Tuning a nanobody against a viral KTSC domain

The target is a KTSC domain-containing protein from Faithunavirus, and the sequence used may be just one domain of it. The site is a face of beta strands, bordered by loops and a short helical stretch, that mixes charged and hydrophobic side chains.

Target sequence: MNANLRAYIAHTAKAHGWAVLKTEQDPVDKARGITVVAYTRGDTRIYVSWRGPYDVVTAVWDYCGPTQRFAYGSALTKALAVQQWLVR

Starting nanobody: QVQLQESGGGLVQAGDSLRLSCAASGRTISDYTVGWFRQAPGKEREFVAASRKKTYYADSVKGRFTISRNNAKNTVYLQMNSLKPEDTAVYYCVAHEGSIYILMAGDDGDNYWGQGTQVTVSS

A model of the two together, with the target as the first chain:
């Protein structure tokens, strides 16, 4: 069990100048154990949806405007994509 | 729960337009996140468009496709313009009671899915 993958990503975000945005949590998602964490730096936002401490359900890189990227694959593969986005 | 049925697919030429419809029944979709996925033969199902307060499009369709809905008709639409052969796929309508980010994940257990409609674009 990787109990701290979310904490690891949060640490990386802080180390690379990302702030955590407060986002409204959807009550349907929350009842299913899903939370969305948003990181912001300049005009870029990264949204990571978590089911528990290590399961990345979605990850979206969103540059202010039309540019968006999505991470695909296993929970670990998506977490690695988020890591790469954060360290850039 | 909600049932979704796509229609409007068919065979068209490159450069043509097509409008897909997705009729919802069982529940009204006014508070749902709605979206579209597609799957070409031999490929994984891929995200196309999703809408709630915010609208997201896959890079490959931005500027060409438009998602919309008519809550009074309980219907979701995908307007597809400037079609290309690489748009050939089965198109699936999707609905989710929660956030747009969960719909975009495309997981079978989190979303309600239609049965699909075939779009074929010949060159």

All structures and binding outcomes here come from computation, and none has been measured. Numbering runs sequentially along each chain rather than following an antibody scheme.

At the start, the binder's CDR3 loop lies across the strands, with Y101 against target V36, Y47 and V60, and S99 hydrogen-bonded to target D29. In CDR2, R52 forms a salt bridge with target D26. Each round changes the running best and is compared with it.

Q: What does A58T+I102L do in CDR2 and CDR3?

A: Predicted affinity falls. Binder A58 has no steady target contact, while I102 rests on target D29 and I34. The variant cannot be placed confidently, so contacts do not explain the drop, and neither change can be singled out. Both are dropped.

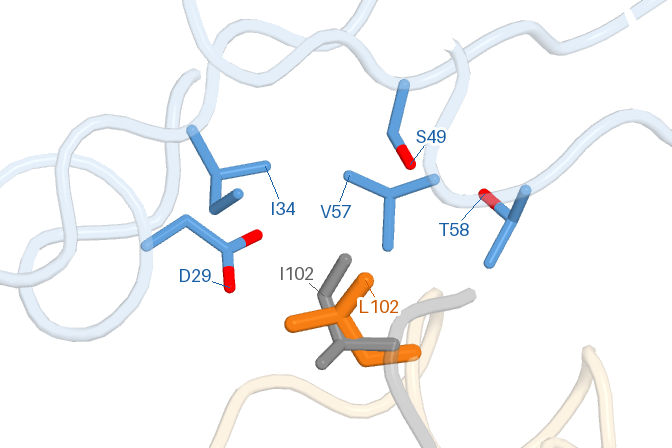
I102L near target D29, I34, S49, V57 and T58, with the old side chain gray, the new one orange and target residues blue. Each close-up shows one of several predicted models, with close polar atoms joined by dashes; a bond that most other predictions lack is treated as absent in the text.

Q: How about D59F+M104P, in the same two loops?

A: Computed binding goes up sharply. D59 only grazes target Q68, whereas F59 lies against the target's G65 and P66 and makes a backbone-to-backbone hydrogen bond with its C64. P104 keeps methionine's contact with target F70 and adds Y63. The binder also shifts: framework F37 takes over F70, and framework F47 moves to target Y63 and Q68. An aromatic ring plausibly suits that glycine-proline surface better than a carboxylate, but the credit belongs to the pair, which becomes the running best.

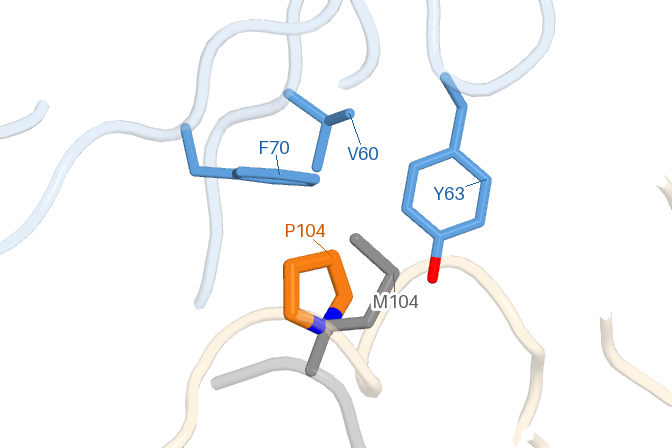
M104P with target V60, Y63 and F70.

Q: What happens with G98M in CDR3?

A: It is a poorer predicted binder. G98 just brushes target D26, V28 and D29, while methionine reaches target R32 and I34. The new contacts bring no benefit, perhaps because the loop needs glycine's small size or flexibility. Glycine stays.

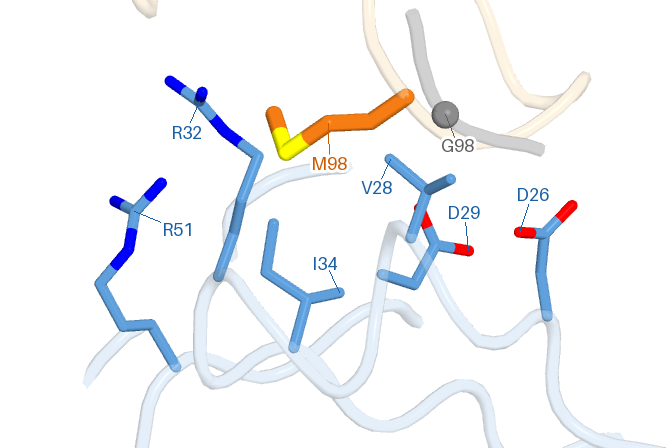
G98M with target D26, V28, D29, R32, I34 and R51.

Q: And E97N+G98K, side by side in CDR3?

A: Predicted binding is greatly reduced. E97 forms a salt bridge with target R32, which neutral asparagine cannot do, and lysine brings a positive charge near that arginine. Either could matter, but with no reliable pose this is only inference. The pair is discarded.

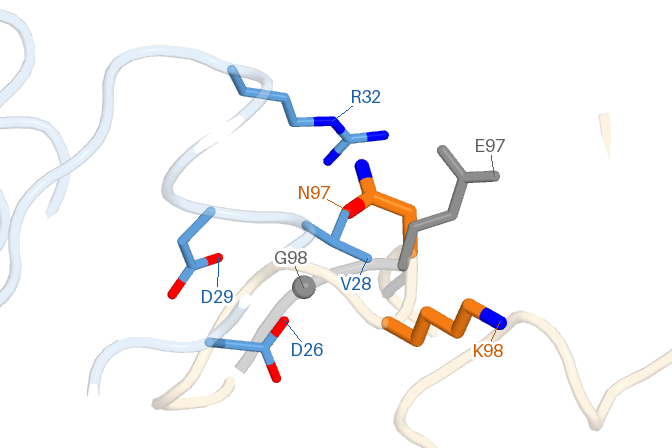
E97N+G98K laid onto the earlier design's pose, with target D26, V28, D29 and R32.

Q: What does I102L do alone?

A: Predicted affinity rises. Isoleucine touches only target I34, while leucine reaches I34, S49 and V57, and binder Y101 gains target T23. Branching one carbon farther from the backbone seems to fit this largely hydrophobic patch better. The change is kept. It also appears in the first round, but with a different partner and background, so that loss cannot simply be blamed on A58T.

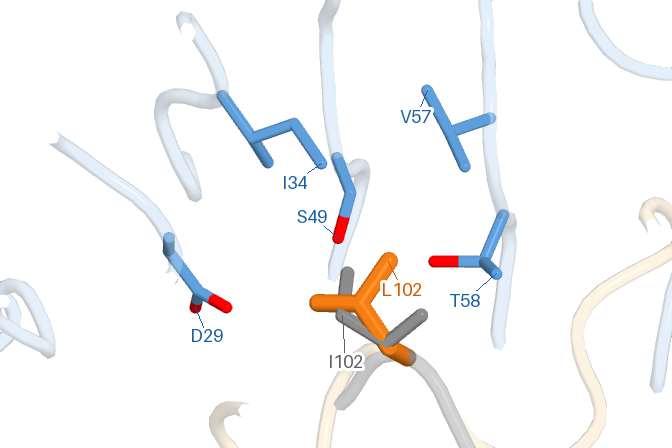
I102L with target D29, I34, S49, V57 and T58.

Q: Where does E97D+S99P in CDR3 lead?

A: Computed binding goes down steeply. D97 keeps a backbone hydrogen bond to target R32 and makes a salt bridge with it. However, S99 hydrogen-bonds to target D29 through both backbone and side chain, and proline, lacking an amide hydrogen and a hydroxyl, loses both bonds. Binder Y101, L102 and L103 also shed contacts. Proline is the likelier cause, though it is not tested alone. Neither change is kept.

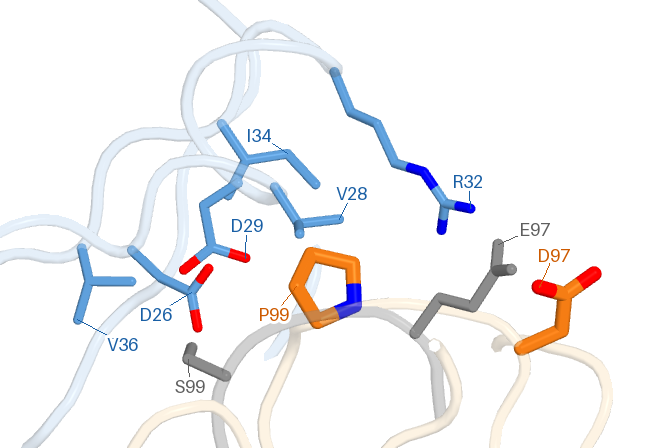
E97D+S99P with target D26, V28, D29, R32, I34 and V36.

Q: What about R52K+D110E, which preserves both charges?

A: Predicted binding is improved. In CDR2, K52 retains the salt bridge to target D26. In CDR3, D110 has a salt bridge to target R32, which E110 hardly reaches. Binder Y56 gains target C64. These contacts do not clearly explain the gain, and the two changes carry forward together.

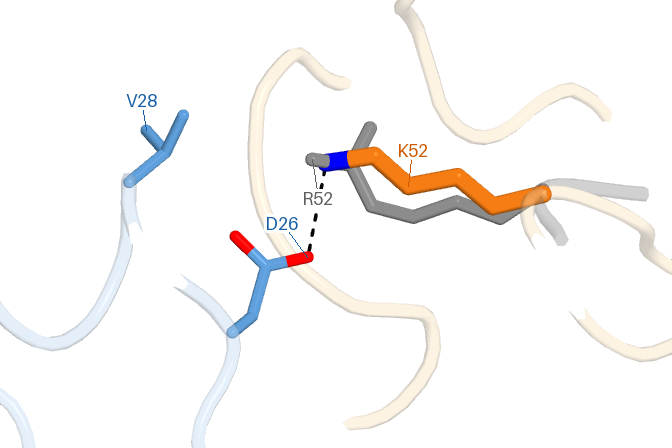
R52K with target D26 and V28.

Q: How does I100M fare in CDR3?

A: This is a better predicted binder. Both residues hydrogen-bond through their backbone to target Y63, but methionine also lays its side chain against that tyrosine. Its long, flexible chain probably reaches a surface isoleucine cannot. M100 joins the running best.

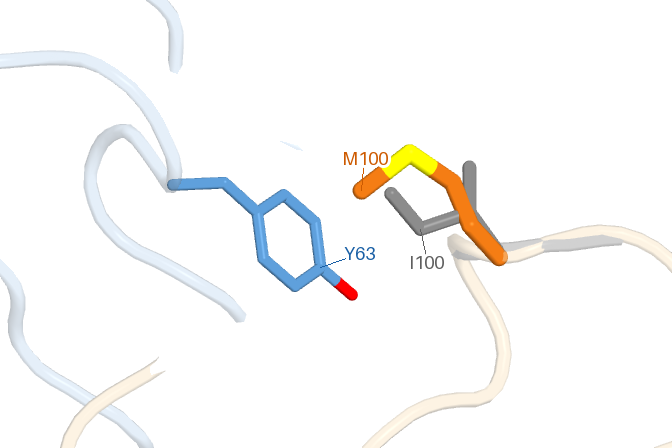
I100M with target Y63.

Q: What comes of Y56N+S99R, in CDR2 and CDR3?

A: Predicted affinity falls a long way. N56 still touches target C64, as tyrosine does. Arginine might look like a natural partner for target D26 and D29, yet R99 ends up on target V36, and serine's hydrogen bonds disappear. The pose moves, M100 loses target Y63, and Y101 loses its bond to target T58. This suggests position 99 needs a small polar residue, although Y56N may contribute. Both are set aside.

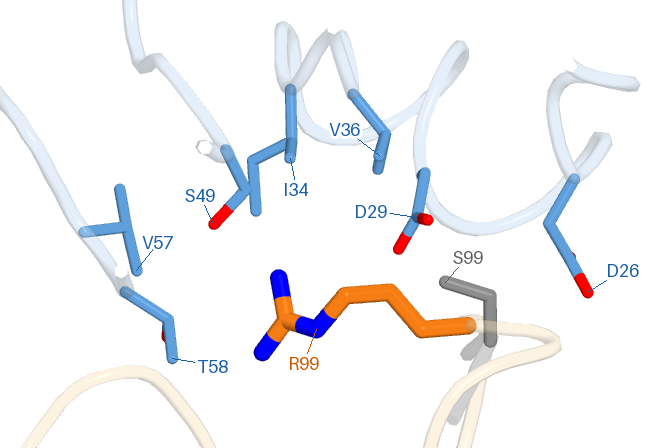
S99R with target D26, D29, I34, V36, S49, V57 and T58.

Q: What follows from G98W+P104W in CDR3?

A: The variant scores far below the running best in predicted binding. G98 sits by the target's D26 to D29 stretch, and P104 rests on target F70 and Y72. Two bulky rings may not fit, but no dependable pose emerges to show it. The pair is dropped.

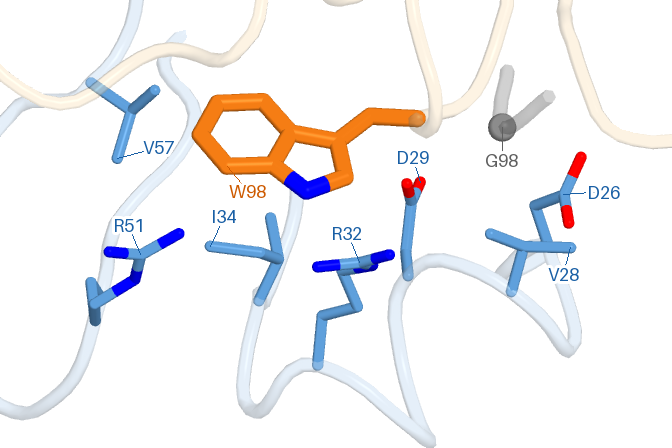
G98W with target D26, V28, D29, R32, I34, R51 and V57.

Q: What is the effect of Y101L in CDR3?

A: Computed binding goes down heavily. Y101 touches target T23, V36, Y47 and Y63, and its backbone hydrogen-bonds to target S49, T58 and Y63. Leucine loses T23 and the bonds to S49 and T58, while binder L102 and P104 lose target V57 and Y72. A new salt bridge from E110 to target R32 does not compensate. The large ring appears to seat the whole loop, and tyrosine stays.

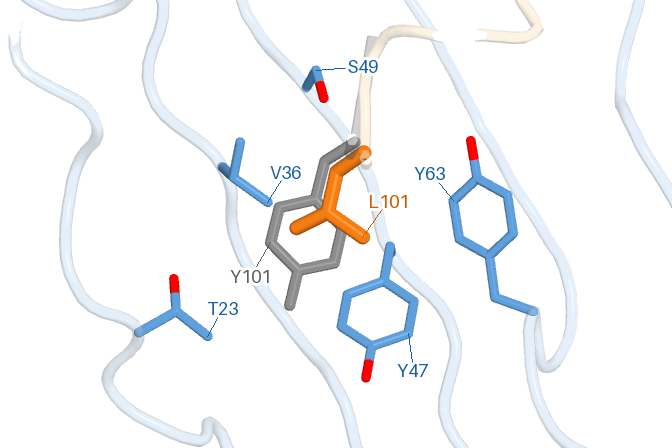
Y101L with target T23, V36, Y47, S49 and Y63.

Q: How does Y101H+L102F compare?

A: It is a much poorer predicted binder. The smaller histidine ring also loses target T23 and S49. F102 touches more than leucine, adding target S49 and T58, but binder M100 and L103 lose their backbone bonds to target Y63, and P104 loses Y72. The loop seems less well seated, and either change could be responsible. Neither is retained.

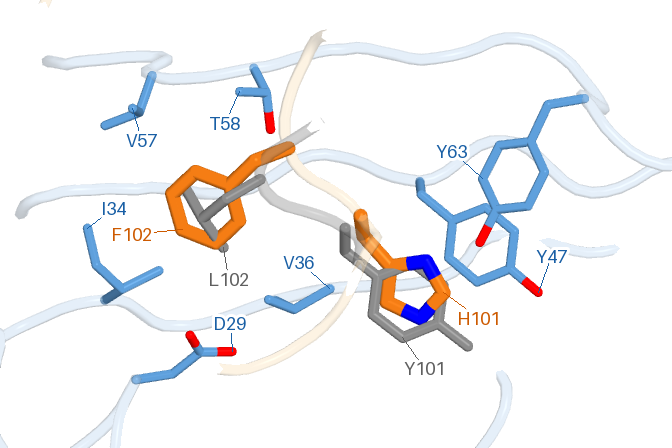
Y101H+L102F with target D29, I34, V36, Y47, V57, T58 and Y63.

Q: What does G98L do?

A: Predicted binding is strongly reduced. Where glycine makes only glancing contact, leucine presses on target V28, R32 and I34, and the binder shifts, bringing its A105 onto target Y72. As with methionine, a side chain here probably costs more in fit than it earns in contact. Glycine remains.

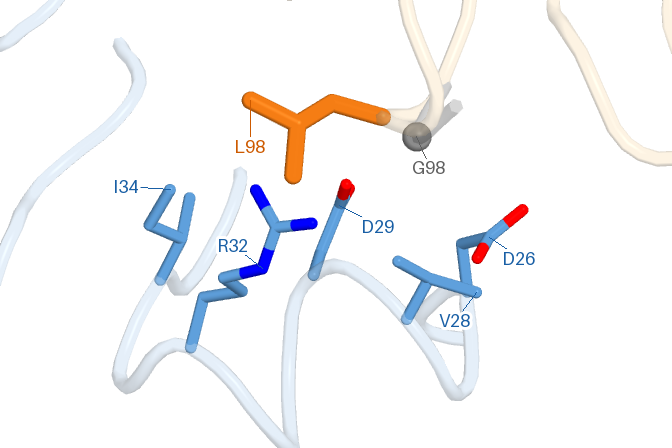
G98L with target D26, V28, D29, R32 and I34.

Q: And F59Y in CDR2?

A: Predicted binding is essentially unchanged. Tyrosine keeps the backbone bond to target C64 and the contacts with G65 and P66, so its hydroxyl appears to add little. Elsewhere, binder E110 touches target R32, and binder D107 nears the like-charged target D55. The running best keeps F59.

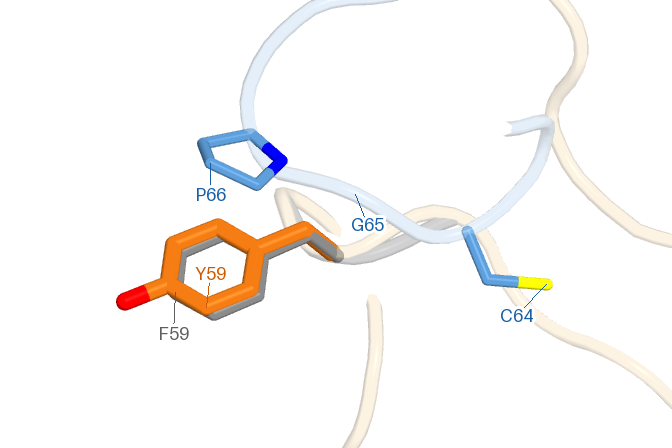
F59Y with target C64, G65 and P66.

Q: What happens with G98L+Y101P?

A: Predicted affinity falls sharply. G98L is already costly alone, and proline removes both the ring and the backbone amide hydrogen of the well-connected Y101. The model offers no trustworthy pose, so proline's share is unknown. The pair is discarded.

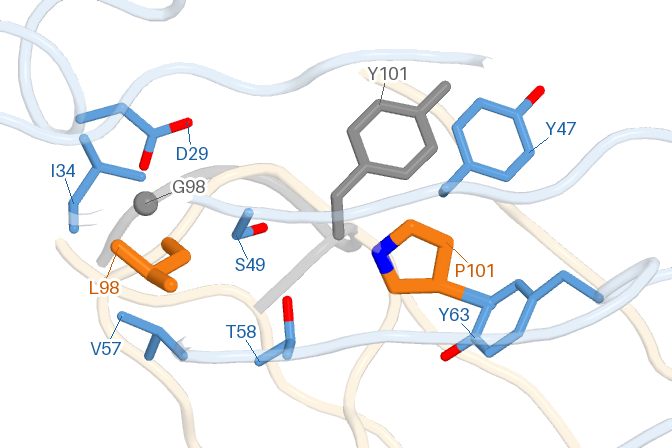
G98L+Y101P with target D29, I34, Y47, S49, V57, T58 and Y63.

Q: How does P104L fare in CDR3?

A: Computed binding goes far down. Proline sits against target F70 and Y72, while the leucine variant has no convincing pose. Being hydrophobic is apparently not enough here. Proline's rigidity may shape the loop for the present pose, even though methionine is accommodated in the starting one. P104 stays.

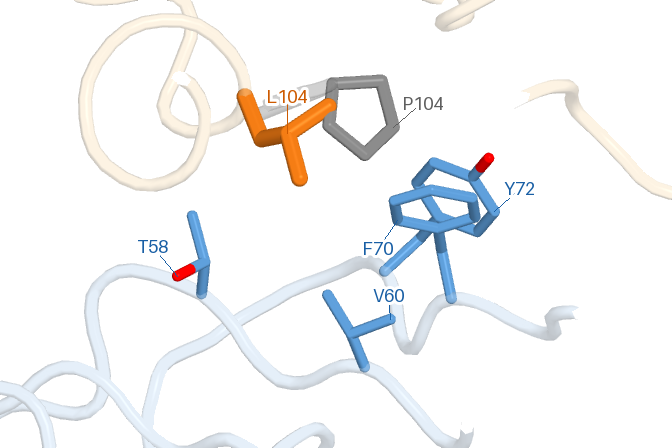
P104L with target T58, V60, F70 and Y72.

The best design overall carries R52K+D59F+I100M+I102L+P104 in place of M104, together with D110E. It is a far better predicted binder than the start, and its interface is modelled with confidence.

Final nanobody: QVQLQESGGGLVQAGDSLRLSCAASGRTISDYTVGWFRQAPGKEREFVAASKKKTYYAFSVKGRFTISRNNAKNTVYLQMNSLKPEDTAVYYCVAHEGSMYLLPAGDDGENYWGQGTQVTVSS

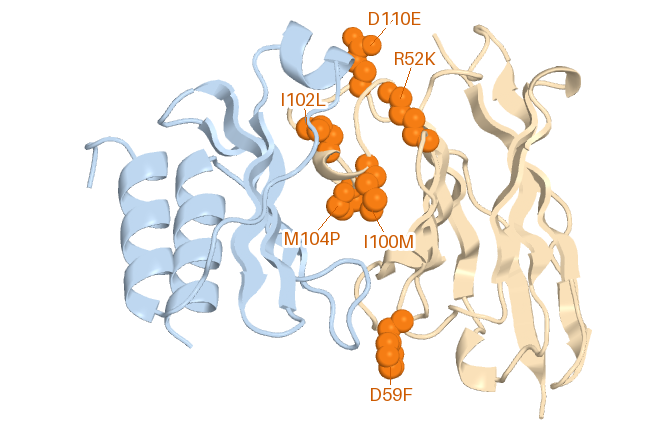
The final complex, with the target pale blue, the binder pale orange and side chains that differ from the start as orange spheres.

For this target, the predictions favor an interface carried by binder positions 99 to 104. They favor a small hydrogen-bonding serine at 99 for target D29, methionine at 100 against target Y63, and tyrosine at 101 across target T23, V36, Y47 and Y63. Leucine suits 102, over target I34 and V57, and proline suits 104, beside target F70 and Y72. Around that core, they favor phenylalanine or tyrosine at 59 for the target's C64 to P66 loop, a positive charge at 52 for target D26, and the framework rings F37 and F47 against target F70 and Y63.

The predictions argue against replacing G98 with a bulky residue, shrinking Y101, replacing P104 with leucine, or making changes that cost the hydrogen bonds at 99. Extra contacts tend to help only when CDR3 keeps its position and its backbone hydrogen bonds.